# Reading a minibinder interface on ribosome-binding factor A

The surface that this minibinder covers on ribosome-binding factor A runs from a helix, across a loop, to neighboring strands. It mixes exposed hydrophobic side chains with charged and polar groups. The binder, 74 residues long, lies against it with its first and third helices. All structures and outcomes here are computational predictions, untested by experiment.

Target sequence: MDNIRLNKISRLLQKELGDIFLKGSITLFGGAMITVTYVKVSPDLSVARASISIFSLKIKSEEVMELIQTNKSKIRLELGNRVRNQLRKIPDLIFYIDDSLDKVERIEKLLRGEDPDK

Starting binder: DSYKKFIAKKLYEYGEKALDYLKDHGNDDEEIKDLANALMKLAKRIIKAKEVDEDAYDEALDLWEELAEKIAAQ

In silico complex, binder last:
């Protein structure tokens, strides 16, 4: 599969996963704002690696990640329903934390004299 | 307070995502549109202010929760 098509698939998966996380925020993911920052899909469509940024006022990012993993089958099923007319197969999903925004927040807390971990 | 302004920026982004969600799904829910626009306007005011208005910040959090609940109900 050529790079133009792989990039189109990656953008499609990024968009559709973003919508799934938006809709499921309150009901599945503890009210977290989950952003898909990018997706890289293998050339054979077997695996999609999604980098995500988690922001949550109510629960810790680690707890949100656990909810994502617990609901992985549901997320993949919904992804399949959204993209079945566009892709020949639905990749397995692997999620990675993109913590660049969390690091900025921790730095700001340190500058204010606050505990960045609490 | 830079922390509350950082959160207000996130709330603004949420409002944008909510409007994009409606557009992408052909959804013309006026209540979701009104909530998203109100959230974005309030968040922008918080970001631009010299000092954070605590009542505006609390209202923005309330708008966000209501918006998220309505999106989930879709």
């Amino acid at each position: 599969m050529d790079n133009i098509r792989l990039n189109k698939i990656s953008r499609l998966l990024q968009k559709e996963l973003g919508d799934i996380f938006l809709k499921g925020s309150i009901t599945l993911f503890g009210g977290a704002m989950i952003t898909v920052t990018y997706v890289k899909v293998s050339p054979d469509l077997s695996v999609a690696r999604a980098s995500i940024s988690i922001f949550s006022l109510k629960i810790k990012s680690e707890e949100v990640m656990e909810l994502i993993q617990t609901n992985k089958s549901k997320i993949r099923l919904e992804l399949g329903n959204r993209v079945r007319n566009q892709l020949r197969k639905i990749p397995d999903l692997i999620f990675y934390i993109d913590d660049s925004l969390d690091k900025v927040e921790r730095i700001e807390k340190l500058l204010r004299g606050e505990d960045p971990d609490k | 307070d830079s922390y509350k302004k950082f959160i207000a920026k996130k709330l603004y982004e949420y409002g944008e995502k909510a409007l994009d969600y409606l557009k992408d799904h052909g959804n013309d829910d006026e209540e979701i549109k009104d909530l998203a626009n109100a959230l974005m306007k309030l968040a922008k005011r918080i970001i631009k202010a010299k000092e954070v208005d605590e009542d505006a910040y609390d209202e923005a959090l309330d708008l966000w929760e209501e918006l998220a609940e309505k999106i989930a109900a879709q």

Each trial makes one substitution in the binder and is compared with the reference, the best design up to that point. A substitution is carried forward only if it ranks better.

## The edges of the interface

Trial 1 changes D to Q at position 1, where the aspartate has no lasting contact with the target. The substitution is predicted to be neutral. Glutamine finds no partner either, which probably explains why the lost charge matters so little.

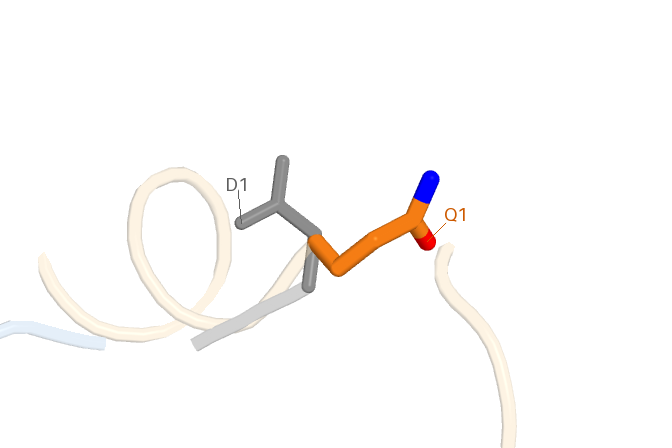
D to Q at position 1, with the old binder overlaid on the new pose, the old side chain gray and the new one orange; target residues, blue in these close-ups, are too distant to appear. Only one of the repeated predictions is pictured each time, with dashes for its possible hydrogen bonds; the text counts only contacts that most of the models share.

Trial 2 changes W to F at position 64 in helix 3, where the tryptophan rests against target M33. The ranking holds steady. The smaller ring only grazes target G31, suggesting that this position's contact with M33 is dispensable.

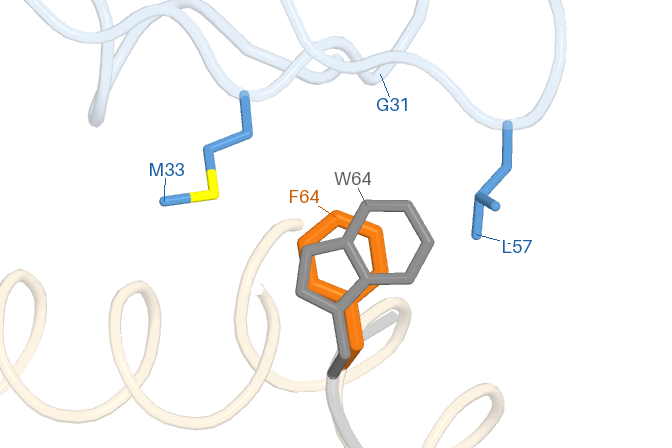
W to F at position 64, with target G31, M33 and L57.

Trial 3 changes D to Q at position 24 in helix 1. The aspartate forms a salt bridge with target K15 but also sits near the negative charge of target D19. The variant ranks about level with the reference. Glutamine still lies against K15 and hydrogen bonds to target E16 and D19, while the pose shifts and binder W64 trades target M33 for L57. The new bonds and reduced repulsion may offset the lost salt bridge.

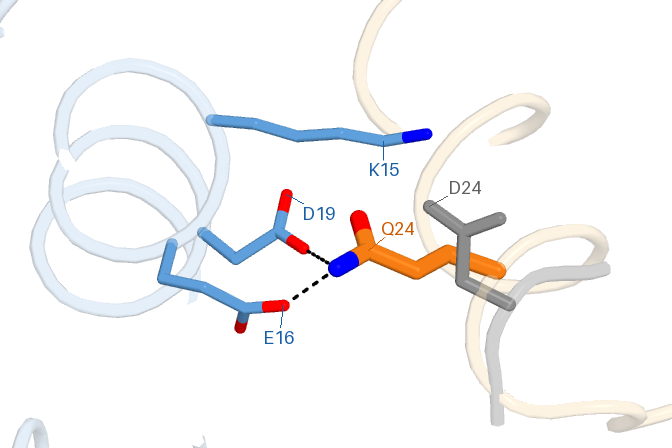
D to Q at position 24, with target K15, E16 and D19.

## Along the two contact helices

Trial 4 changes A to F at position 68, where the alanine's methyl group meets target I26. The result is a predicted loss. The variant has no reliable pose, so its contacts cannot be read, but a large, rigid ring may fit poorly against this target loop.

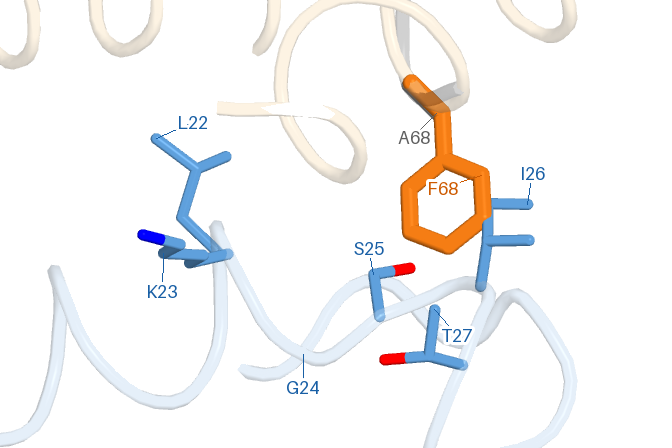
A to F at position 68, overlaid on the reference pose, with target L22 through T27.

Trial 5 changes Y to L at position 14, whose ring lies against target L22 and M33. This variant underperforms in silico, and its placement on the target is uncertain. Leucine is hydrophobic too, but it may lack the reach and flat surface needed to span both residues.

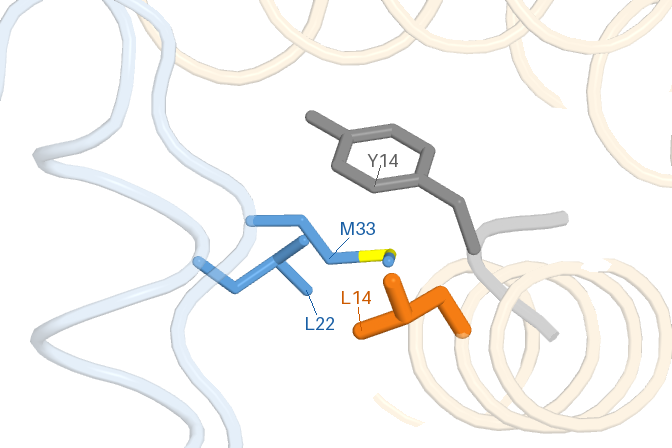
Y to L at position 14, with target L22 and M33.

Trial 6 changes I to R at position 7, which touches target F55 and L57. There is no appreciable change in rank. Arginine keeps both partners, and binder W64 adds contacts with target G31 and L57. The hydrocarbon stem of arginine can plausibly stand in for isoleucine here.

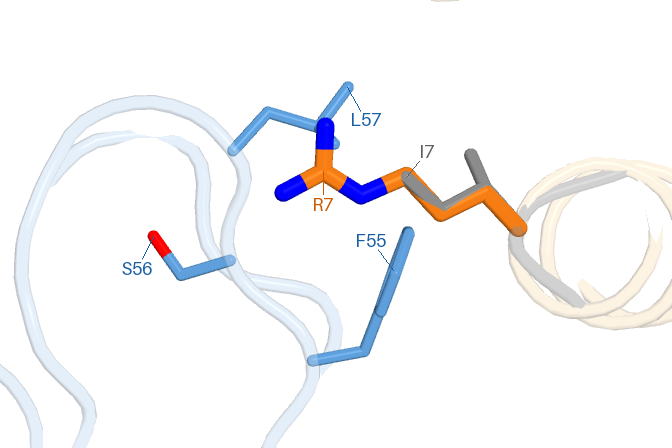
I to R at position 7, with the old binder overlaid on the new pose beside target F55, S56 and L57.

Trial 7 changes A to L at position 72, where the alanine just brushes target K23 and T27. The substitution is predicted to be deleterious, and no dependable pose emerges. One possible reason is that a branched, nonpolar group crowds the target loop while offering its polar atoms no partner.

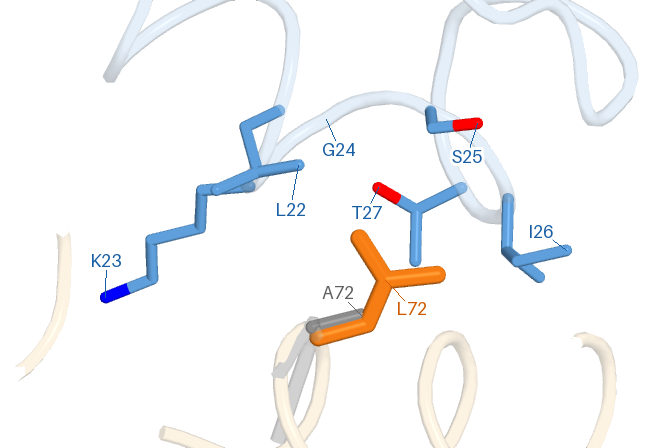
A to L at position 72, overlaid on the reference pose, with target L22 through T27.

Trial 8 changes S to N at position 2, at the start of helix 1, where serine makes no consistent target contact. The two designs rank alike. Asparagine also stays unengaged, and binder W64 loses its contact with target M33 at no evident cost.

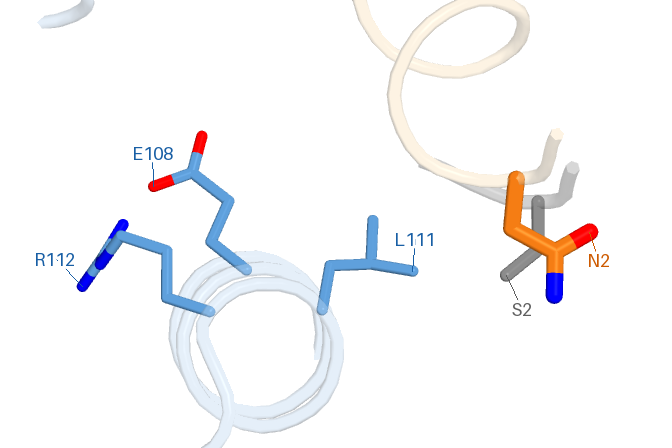
S to N at position 2, with target E108, L111 and R112.

Trial 9 changes L to Y at position 11, where leucine only skims target M33. The predicted effect is neutral. Tyrosine lightly touches target L57, and binder W64 picks up target G31, changes that seem too marginal to matter.

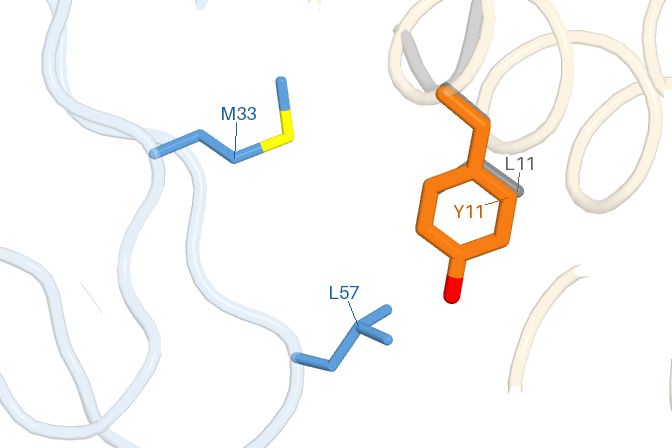
L to Y at position 11, with target M33 and L57.

Trial 10 changes I to E at position 71, which sits against target L22. The variant ranks worse and cannot be placed with confidence. A likely explanation is that a carboxylate, which is costly to remove from water, makes a poor replacement for a hydrophobic contact.

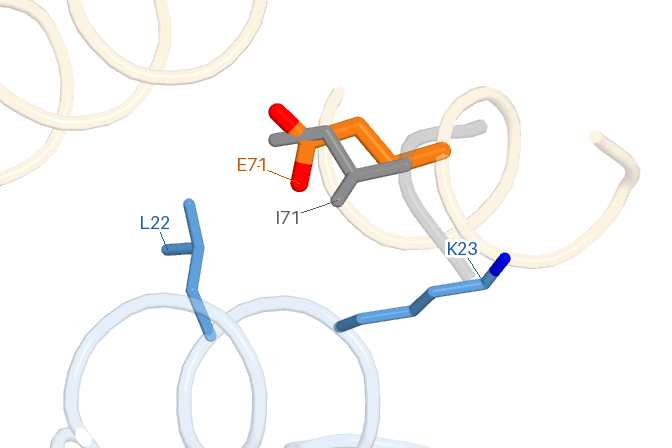
I to E at position 71, overlaid on the reference pose, with target L22 and K23.

Trial 11 changes A to E at position 72, replacing the alanine that lightly touches target K23 and T27. The variant ranks better and becomes the reference. Glutamate lies against target K23, G24 and I26, and hydrogen bonds to the backbone of S25, I26 and T27, as well as to the T27 side chain.

Elsewhere, binder K17 gains contact with target M33 and a hydrogen bond to the I34 backbone, and binder Y21 reaches target K23. Binder D24 is no longer close to target D19, W64 leaves target M33, and E65 loses its salt bridge with target K58. Since leucine ranks worse at this position, the benefit probably comes from polar complementarity more than added bulk: a carboxylate suits a loop with exposed backbone NH groups.

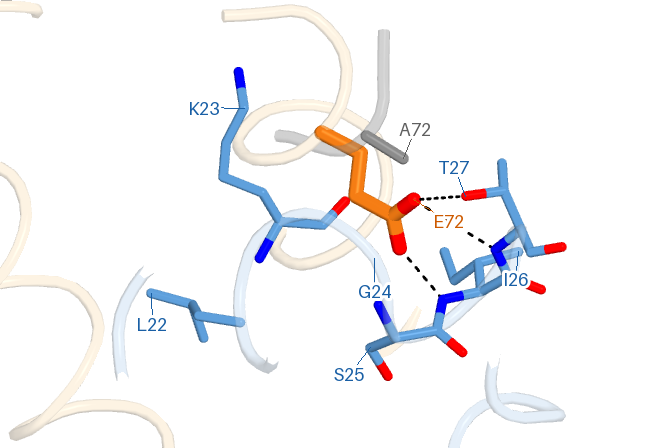
A to E at position 72, with target L22 through T27.

## The middle of helix 1

Trial 12 changes K to T at position 10, where the lysine lies along target F55. Against the reference, which now carries E72, this is a predicted loss. Threonine touches target M33 and F55, and helix 3 gains contacts with target T27, F55 and L57. However, binder F6 loses target F55, I7 loses target L57, and K17 loses target M33. A short, beta-branched residue may seat helix 1 less well.

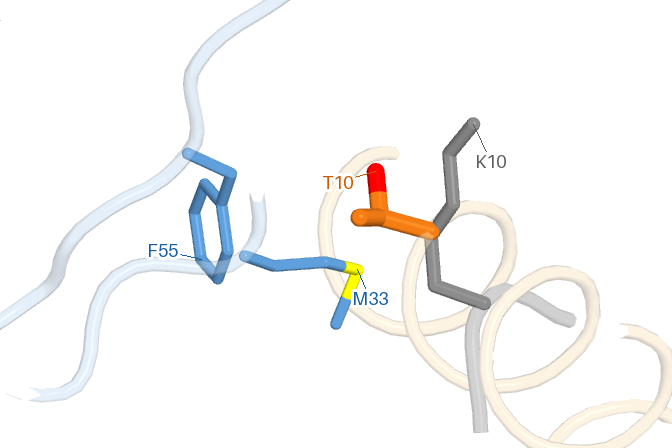
K to T at position 10, with target M33 and F55.

Trial 13 changes L to F at position 11, where leucine now has no persistent target contact. The variant outperforms the reference in silico and replaces it. Phenylalanine has no steady partner either, although binder F6 gains target V104 and binder K9 forms a salt bridge with target E108. Direct contacts do not explain the gain, or why tyrosine is neutral in the earlier background.

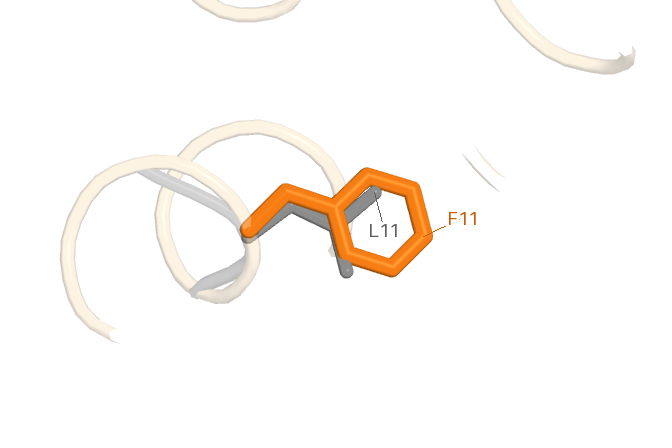
L to F at position 11, with the old binder overlaid on the new pose and no target residue near enough to draw.

Trial 14 changes K to R at position 9, where lysine touches target V104 and pairs with target E108. The ranking is essentially unchanged. Arginine holds no stable contact, binder Y12 loses target I107 and L111, and binder K44 also loses L111. These peripheral contacts appear to contribute little.

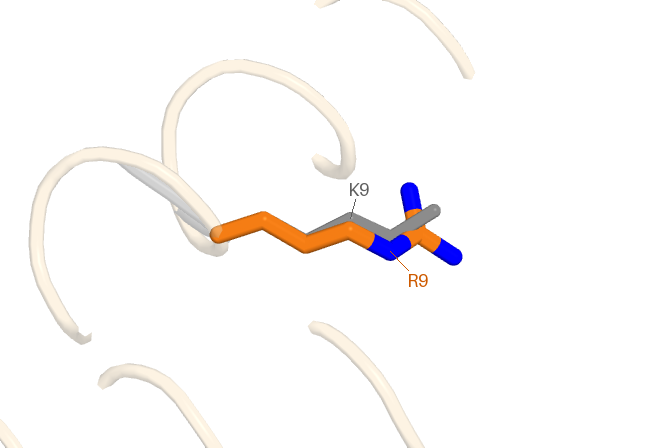
K to R at position 9, with the old binder overlaid on the new pose and no target residue near enough to draw.

## Around target I26 and F55

Trial 15 changes A to Q at position 68, where alanine contacts target I26. The substitution is predicted to be beneficial, so Q68 joins F11 and E72 in the reference. Glutamine keeps the I26 contact and hydrogen bonds to target S25 and the backbone of G31, while binder F6 loses target V104 and Y12 loses target I107 and L111. Unlike the phenylalanine tried in the starting design, a flexible polar side chain can probably adapt to the loop and satisfy its polar groups.

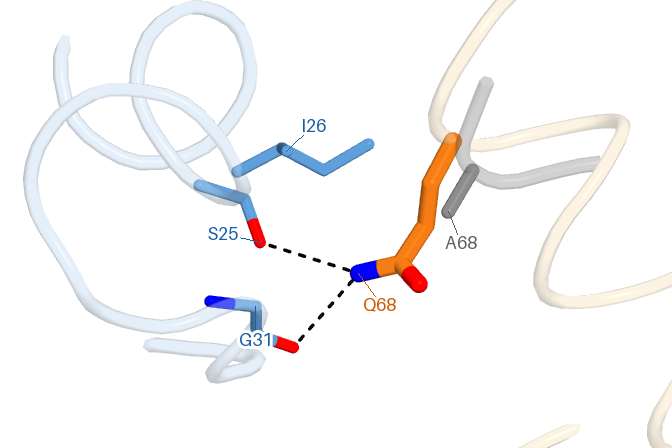
A to Q at position 68, with target S25, I26 and G31.

Trial 16 changes K to R at position 10, again replacing the lysine beside target F55. The predicted loss is large. Arginine keeps F55 and hydrogen bonds to target S53, but the pose shifts, separating binder F6 from F55 and binder F11 from target L57. As with threonine, the replacement seems to disturb its neighbors' packing, even though the charge is preserved this time.

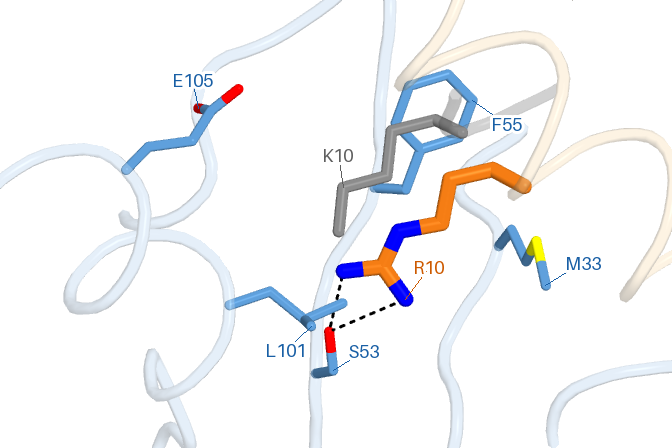
K to R at position 10, with target M33, S53, F55, L101 and E105.

Trial 17 changes F to R at position 6, whose ring contacts target F55 and E105. The outcome is neutral. Arginine makes no lasting contact, so the ring appears dispensable, and the loss of its packing is unlikely by itself to explain the results at position 10.

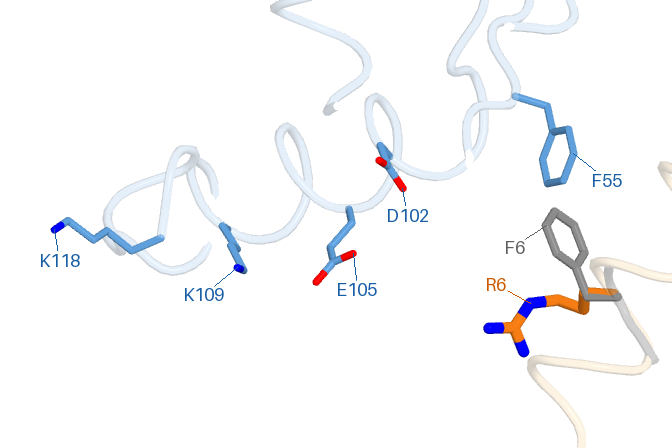
F to R at position 6, with target F55, D102, E105, K109 and K118.

Trial 18 changes F to L at position 11, where the ring touches target L57 in the current reference. This reversal ranks worse, so F11 stays. Leucine has no regular target partner, suggesting that the ring's reach helps here, although the neutral tyrosine result cautions against crediting size alone.

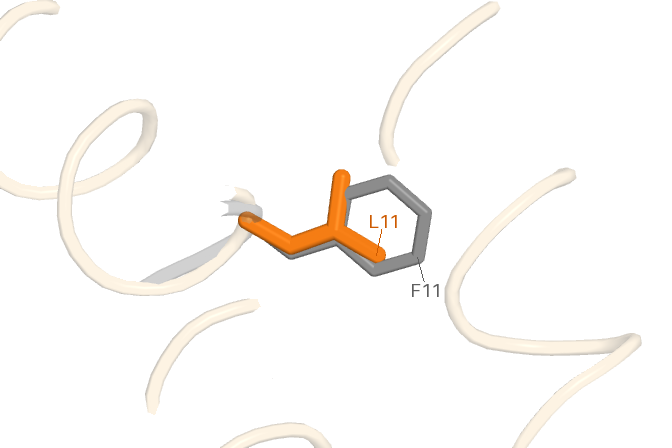
F to L at position 11, with the old binder overlaid on the new pose and no target residue near enough to draw.

## The interface as a whole

The best design in the series comes from trial 15. It combines L to F at position 11, A to Q at position 68 and A to E at position 72, ranks far better than the start, and has a confidently predicted interface.

Best design: DSYKKFIAKKFYEYGEKALDYLKDHGNDDEEIKDLANALMKLAKRIIKAKEVDEDAYDEALDLWEELQEKIEAQ

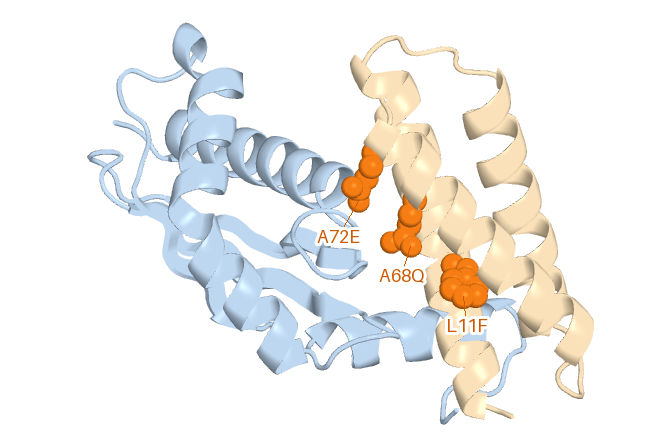
The whole final complex, with the target pale blue, the binder pale orange and the side chains that differ from the start as orange spheres.

The predictions favor polar side chains opposite the target loop around S25, I26 and T27. Binder E72 hydrogen bonds to its backbone, and Q68 links target S25 and G31. The nonpolar alternatives tried, leucine at 72 and phenylalanine at 68, are disfavored.

Around target L22 and M33, they favor hydrophobic packing, with a broad aromatic side chain at binder position 14 and a nonpolar one at 71. Near target F55 and L57, they prefer lysine at binder position 10 and phenylalanine at 11. Binder K17 and Y21 also line the modelled interface but are not varied, while positions 1, 2, 6, 7, 9, 24 and 64 tolerate the substitutions tried.

For predicted binding, the changes to avoid are hydrophobic bulk against the loop, an acidic residue at 71, leucine in place of the rings at 11 and 14, and threonine or even the seemingly conservative arginine at 10.